# A nanobody against a VbhA domain protein, substitution by substitution

A glycine lies in one of the target's helices at this site, leaving a patch of backbone with no side chain to cover it. The target is a bacterial antitoxin VbhA domain-containing protein, and the binder was a nanobody, numbered here sequentially along its chain. However plausible they look, the structures and binding effects below were all computed, and none was measured.

Target sequence: MPKTANGRVLERLLEPVSSSLNEEAARKLIGLRADRKAQARVEELARKCNEGELTPEERAEYETYVLAGDFIAILQAKARLLLSRRGQRA

Starting nanobody: EVQLVESGGGLVQPGGSLTLSCAASGFTISTFILAWYRQAPGKKRELVAYILVSGGADYMKSVKGRFTISRDNAKNSVYLQMNSLRAEDTAVYYCAAKRNFLPELYWGQGTLVTVSS

Co-folded model of the target and the binder:
């Protein structure tokens, strides 16, 4: 199966959620920002992944960050589209 | 510092193919969503394709089936394979990157693609 299947499933499942967003919620979602500790941890895990140094526990942690990030990114893309249709750009 | 550098643009005949590359430096793309945008003269910049951290991808309607976005985290690069090119694909193509969990977009300088007889 192509690697794109995960993103397509998430996008399909998230459509009902994104279609119910109001403008205020859409703007907050687009502006979402993780704290510095989370950012640093994700970058450390990504570096270890690139170098083949992840332990099994670290791999599970990294995959959780990736799934959560992709989930949020799909919602943000749909939120931006919603705001664009209303003549407002983020 | 943080840079995205596109390459691979040029002149090609209709029906032809090109591969665009974007090399990132100053950061690791592993936690970034990557995208290609394009801007034709006198038109707004538009999203062409994006690829998620997990590898899932999506495309604008007019290029679906003809273009393929891919990422290579080990080479810190993102690619756009463009097949069956048409005159309306003529534009400056831009690589863009966004971290998951952060709103900022980073942009490359662009590479020109001209599809002409």
């Amino acid at each position: 199966m192509p690697k794109t299947a995960n993103g397509r499933v998430l996008e399909r499942l998230l459509e009902p959620v994104s279609s119910s967003l109001n403008e205020e919620a859409a703007r907050k979602l687009i502006g979402l920002r993780a704290d510095r500790k989370a950012q640093a941890r994700v970058e450390e895990l990504a570096r270890k992944c690139n170098e083949g140094e992840l332990t099994p526990e670290e791999r599970a942690e990294y995959e959780t960050y990736v799934l959560a990030g992709d989930f949020i990114a799909i919602l943000q893309a749909k939120a931006r589209l919603l705001l664009s249709r209303r003549g407002q750009r983020a | 510092e943080v840079q995205l550098v596109e390459s691979g643009g040029g002149l090609v005949q209709p029906g032809g193919s090109l591969t665009l590359s974007c090399a990132a430096s100053g950061f690791t793309i592993s936690t970034f969503i990557l995208a290609w945008y394009r801007q034709a003269p006198g038109k707004k910049r538009e999203l062409v394709a994006y690829i998620l951290v997990s590898g899932g991808a999506d495309y604008m309607k007019s290029v679906k089936g003809r273009f393929t976005i891919s990422r290579d985290n080990a080479k810190n690069s993102v690619y756009l394979q463009m097949n069956s090119l048409r005159a309306e694909d003529t534009a400056v193509y831009y690589c863009a990157a966004k971290r998951n969990f952060l709103p900022e977009l980073y942009w490359g300088q662009g590479t020109l693609v001209t599809v002409s007889s």

In the starting model, the nanobody's CDR3 lay across that glycine, Gly69, and reached the target loop around Arg33. CDR2 gathered around target Asp70, while CDR1 met Val42, Ala46 and Asn50. Each design was made from, and compared with, the best one so far, which I call the baseline.

## Design 1: L52H

For the binder carrying L52H, predicted association with the target was disfavored relative to the baseline. Leu52, in CDR2, had packed against target Asp70 and Ile74. The variant could not be placed reliably, so I can only infer that a polar ring suited this surface less well than leucine.

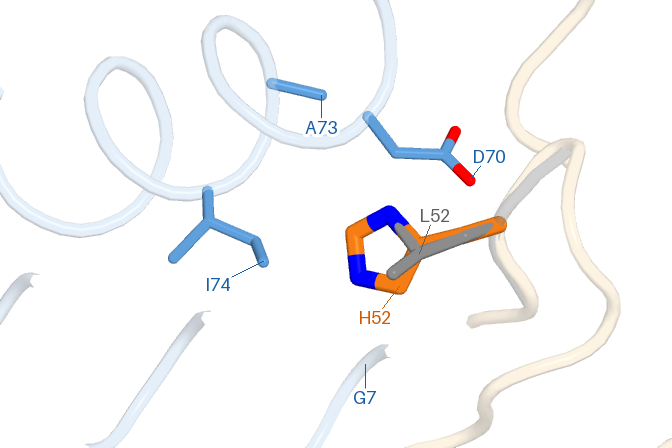
L52H laid onto the earlier pose near target Asp70, Ala73 and Ile74, with the old side chain gray, the new one orange and target residues blue. Throughout, dashed lines are the polar contacts of just the one model drawn; the text goes by what most predictions agree on, which may be fewer bonds.

## Design 2: S54Y

With S54Y, the binder's modelled hold on the target loosened. Ser54 of CDR2 had hydrogen-bonded to target Asp70 through both backbone and side chain. No dependable pose emerged, but tyrosine probably carries its hydroxyl too far out to reproduce that compact arrangement.

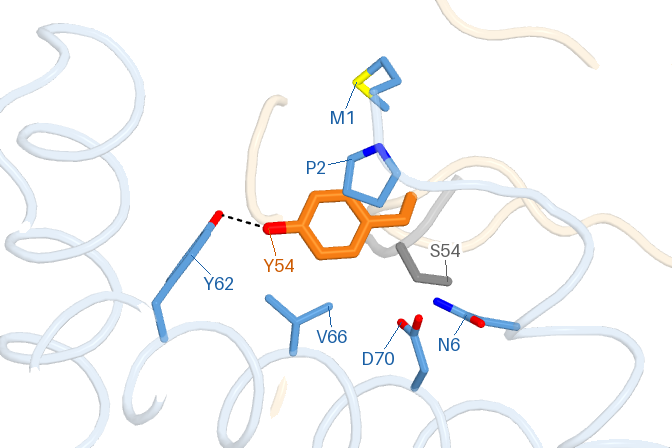
S54Y beside target Tyr62, Val66 and Asp70.

## Design 3: L52H and N100H

With L52H and N100H, the nanobody was predicted to grip far worse. Leu52 had rested on target Asp70 and Ile74, and CDR3's Asn100 on Gly69; where the histidines sat was uncertain. The drop exceeded that for L52H alone, suggesting an added cost from histidine at 100.

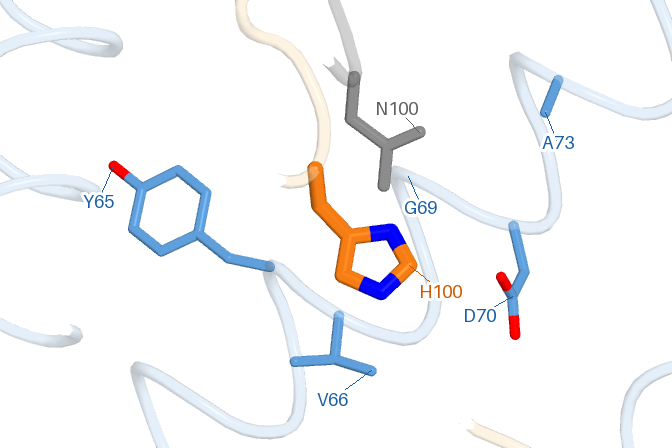
N100H near target Gly69, Asp70 and Ala73.

## Design 4: K98A and F101S

For the binder carrying K98A and F101S, both in CDR3, computed association was less favorable than the baseline's. Lys98 had hydrogen-bonded to target Gln76. Phe101 had nestled among Ala34, Tyr65, Ala68, Gly69 and Ile72, with a main-chain hydrogen bond to Ala34. The variant's placement was unclear, and either truncation could have been responsible.

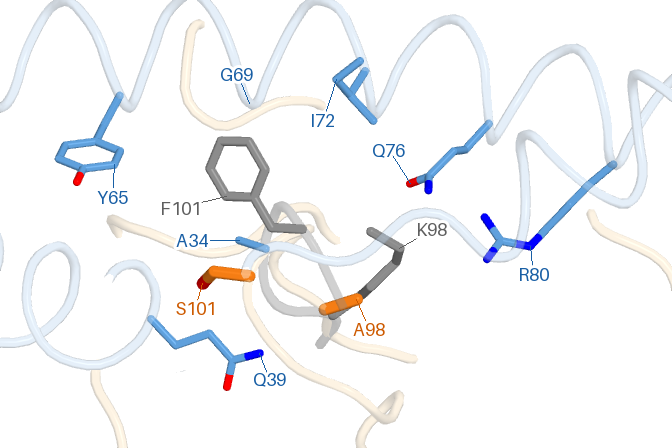
K98A and F101S with target Ala34, Tyr65, Ile72 and Gln76.

## Design 5: N100D

With N100D, the predicted hold loosened sharply. Asn100 had lain against target Gly69, and the variant gave no trustworthy pose. Aspartate is nearly the same shape as asparagine, so charge is the likely cause: a carboxylate would be costly to bury there, especially beside target Asp70.

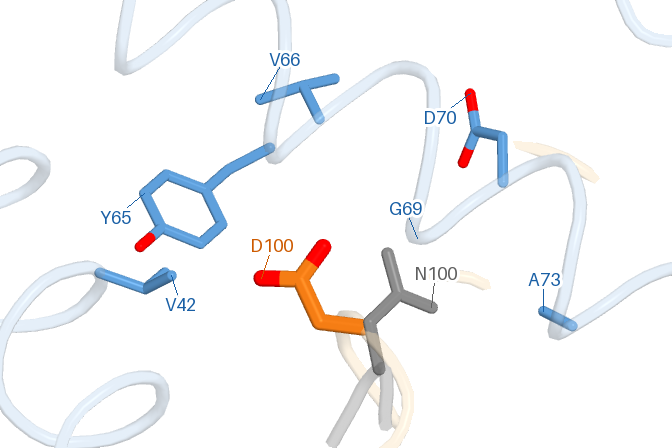
N100D near target Val66, Gly69 and Asp70.

## Design 6: G56S

With G56S, the binder was expected to grip about the same. Gly56 in CDR2 had only grazed target Lys3, Thr4 and Gly7, whereas serine packed against Gly7. That contact brought no evident benefit, and the substitution was not kept.

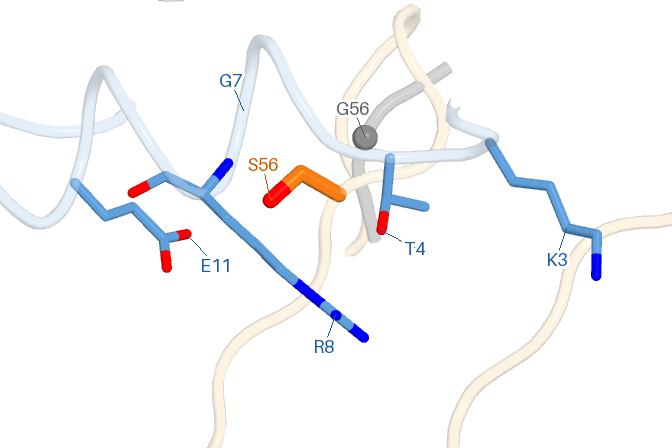
G56S beside target Lys3, Thr4 and Gly7.

## Design 7: Y50S and F101Y

For the binder carrying Y50S and F101Y, modelled association was disfavored. Tyr50 of CDR2 had just brushed target Glu11, while Phe101 had occupied the largely nonpolar pocket between Ala34 and the Gly69 helix. An added hydroxyl may fit poorly there, but the pose was uncertain and the loss of Tyr50 could also have mattered.

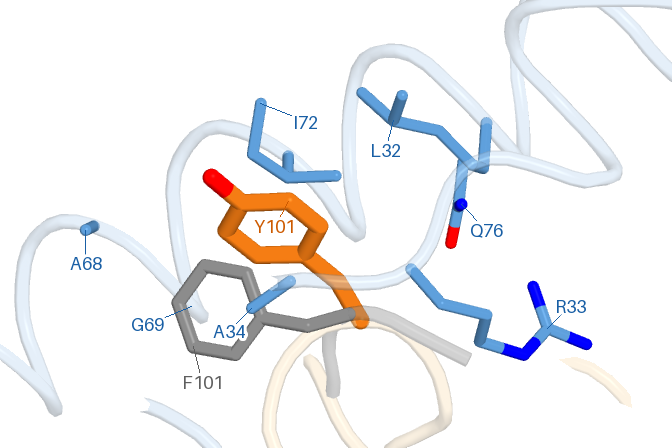
F101Y among target Ala34, Ala68, Gly69 and Ile72.

## Design 8: N100F and E104Q

With N100F and E104Q, the computed hold weakened. These CDR3 substitutions put a bulky ring at the position facing target Gly69 and removed the charge that had formed a salt bridge with Arg33. The new contacts could not be established, nor the two effects separated.

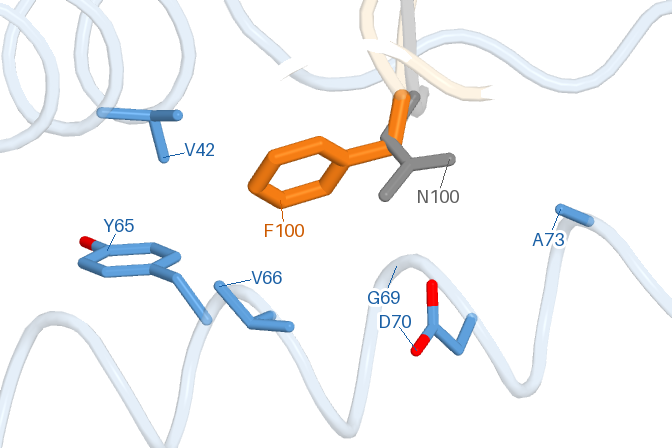
N100F near target Tyr65, Val66 and Gly69.

## Design 9: L52N

With L52N, the predicted grip was much poorer. Leucine's packing on target Asp70 and Ile74 gave way to an ill-defined complex. Asparagine is branched like leucine but polar, so, taken with histidine, it suggested that this position needs a hydrophobic surface.

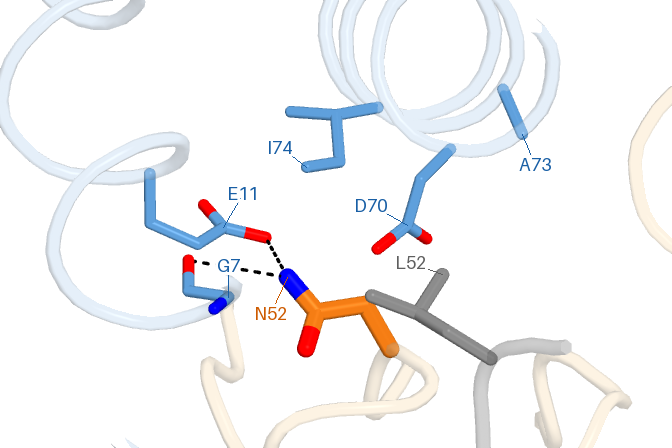
L52N beside target Asp70, Ala73 and Ile74.

## Design 10: D58N and L102T

For the binder carrying D58N and L102T, predicted association was favored over the baseline. Asp58 in CDR2 had sat near the like charge of target Glu11, which the neutral asparagine touched lightly. In CDR3, Leu102 had packed against Arg33 and Gln39, whereas threonine only skimmed them and Leu32.

Elsewhere, binder Phe101 gained packing on target Val42, and binder Leu105 on Arg80. Relief of repulsion and a resettling of CDR3 are both plausible, though neither substitution was tested alone. This design became the baseline.

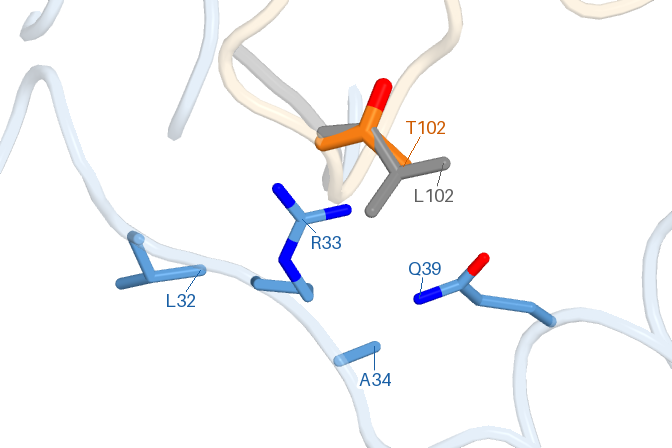
L102T beside target Leu32, Arg33 and Gln39.

## Design 11: T102S

With T102S, the modelled hold was essentially unchanged. Serine made the same glancing contacts with target Leu32, Arg33 and Gln39, and binder Asn58 now packed against Glu11. The threonine methyl apparently contributed little, but the baseline kept Thr102.

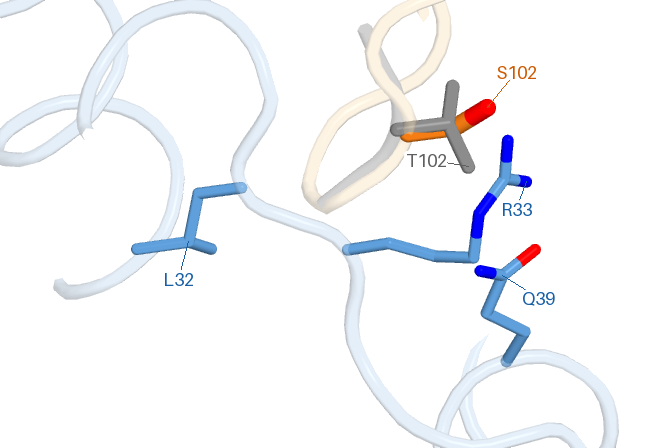
T102S with target Leu32, Arg33 and Gln39.

## Design 12: N100L

With N100L, the nanobody was predicted to grip better. Leucine lay on target Gly69 just as asparagine had, so the difference probably came from the character of the contact. A flexible hydrocarbon can cover the bare patch of helix without the cost of stripping water from an amide or carboxylate. Leu100 was carried forward.

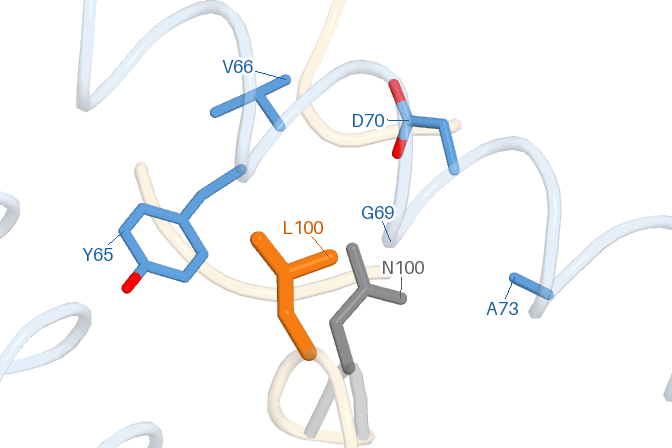
N100L near target Val66, Gly69 and Ala73.

## Design 13: R99E

For the binder carrying R99E, computed association was on par with the baseline. Arg99 in CDR3 had formed a salt bridge with target Glu43, and glutamate packed against that same residue despite the like charge. The contacts do not explain this tolerance, although solvent may have screened the pair. Arg99 stayed.

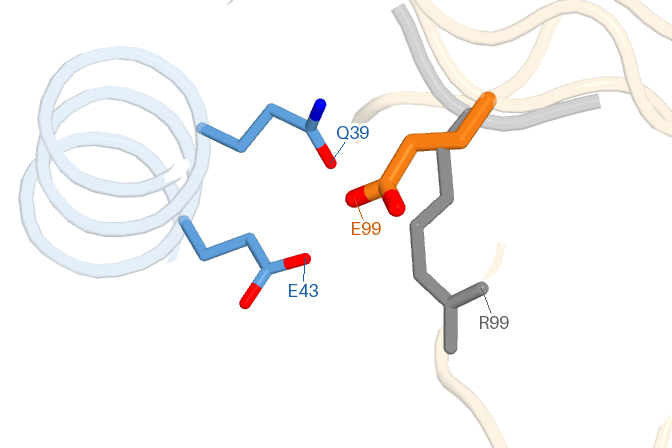
R99E beside target Gln39 and Glu43.

## Design 14: L105V

With L105V, the predicted hold tightened. Leu105, late in CDR3, had packed against target Arg80, which the shorter valine scarcely reached. Reduced contact does not account for a gain; perhaps the β-branched residue steadied the base of the loop. Val105 joined the baseline.

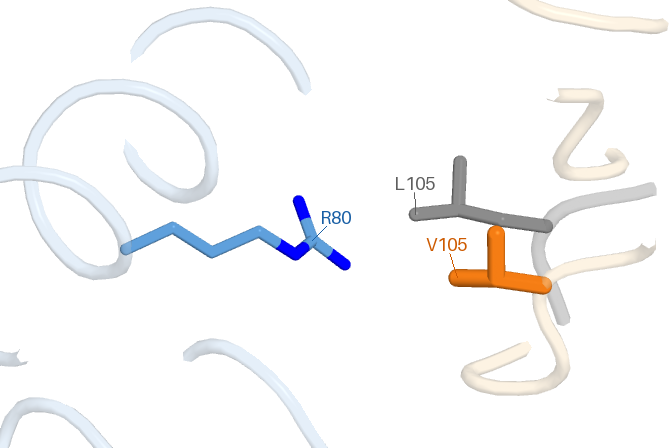
L105V next to target Arg80.

## Design 15: L52Y

With L52Y, the binder was expected to grip far worse. Tyrosine kept leucine's contacts with target Asp70 and Ile74 and added Ala73. Binder Tyr50 lost its packing on Ala77, while in CDR1 Ser30 regained a hydrogen bond to target Asn50 and Thr31 its contact with Val42. I suspect the larger ring shifted the nanobody into a poorer overall fit.

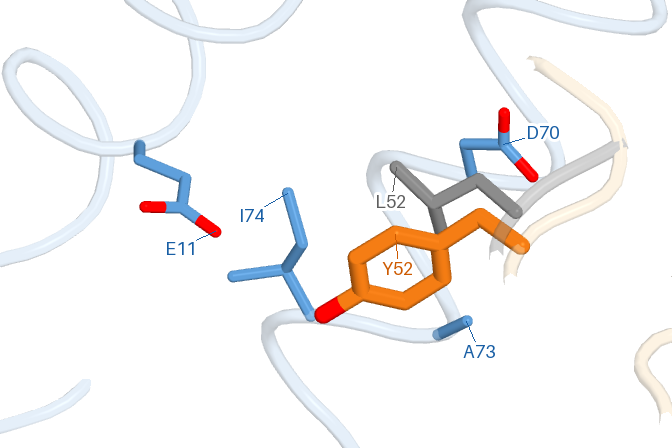
L52Y against target Asp70, Ala73 and Ile74.

## Design 16: L100T

For the binder carrying L100T, modelled association was strongly disfavored. Threonine still lay on target Gly69, and binder Ser30 gained a hydrogen bond to Asn50, so no lost partner explained the fall. A short, partly polar side chain presumably covered the patch less well than leucine.

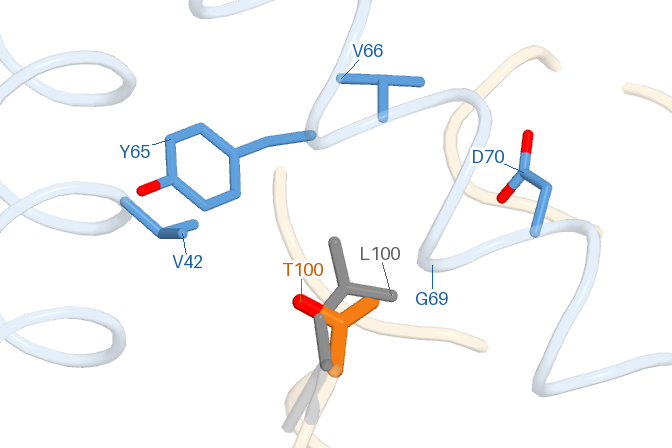
L100T near target Tyr65, Val66 and Gly69.

## Design 17: P103S

With P103S, the computed hold loosened greatly. Pro103 in CDR3 had packed against target Gly31 and Arg33, while serine kept only a faint contact with Arg33. Binder Glu104 also lost its salt bridge to Arg33, although Phe101 gained a backbone hydrogen bond to Gln39. Proline probably both supplied packing and held its neighbor in position.

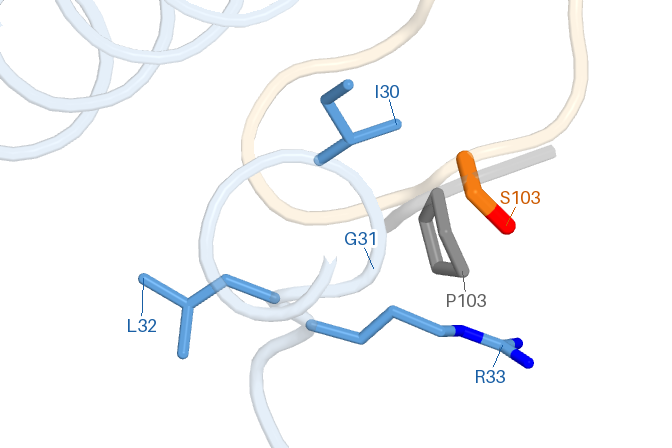
P103S beside target Gly31 and Arg33.

## What this target wants from a binder

Design 14 was the best of the series. It carried D58N, N100L, L102T and L105V, and was predicted to bind far better than the starting nanobody, with a confidently modelled interface.

Final nanobody: EVQLVESGGGLVQPGGSLTLSCAASGFTISTFILAWYRQAPGKKRELVAYILVSGGANYMKSVKGRFTISRDNAKNSVYLQMNSLRAEDTAVYYCAAKRLFTPEVYWGQGTLVTVSS

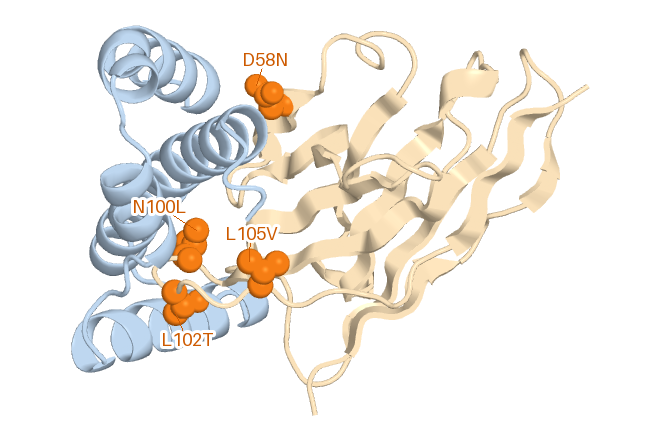
The final complex, with the target pale blue, the binder pale orange and the side chains of D58N, N100L, L102T and L105V as orange spheres.

The predictions favor medium-sized hydrophobic side chains along the target's Gly69 helix, with binder Leu100 over the glycine and Leu52 against Asp70 and Ile74. Beside them, they favor a small hydrogen-bonding residue at 54 for target Asp70, and proline at 103 against Gly31 and Arg33. The best model also retained Phe101 in its pocket, Lys98 bonded to target Gln76, Glu104 paired with Arg33 and Tyr50 on Ala77, although these binder residues were only ever changed in pairs.

Around that core, the favored combination had neutral Asn58, which hydrogen-bonded to target Glu11 in the final model, and smaller side chains at 102 and 105. Serine at 56 and charge reversal at 99 made little difference. The predictions argue against polar or aromatic replacements at 52, aspartate or threonine at 100, a bulky ring at 54, and giving up the proline at 103.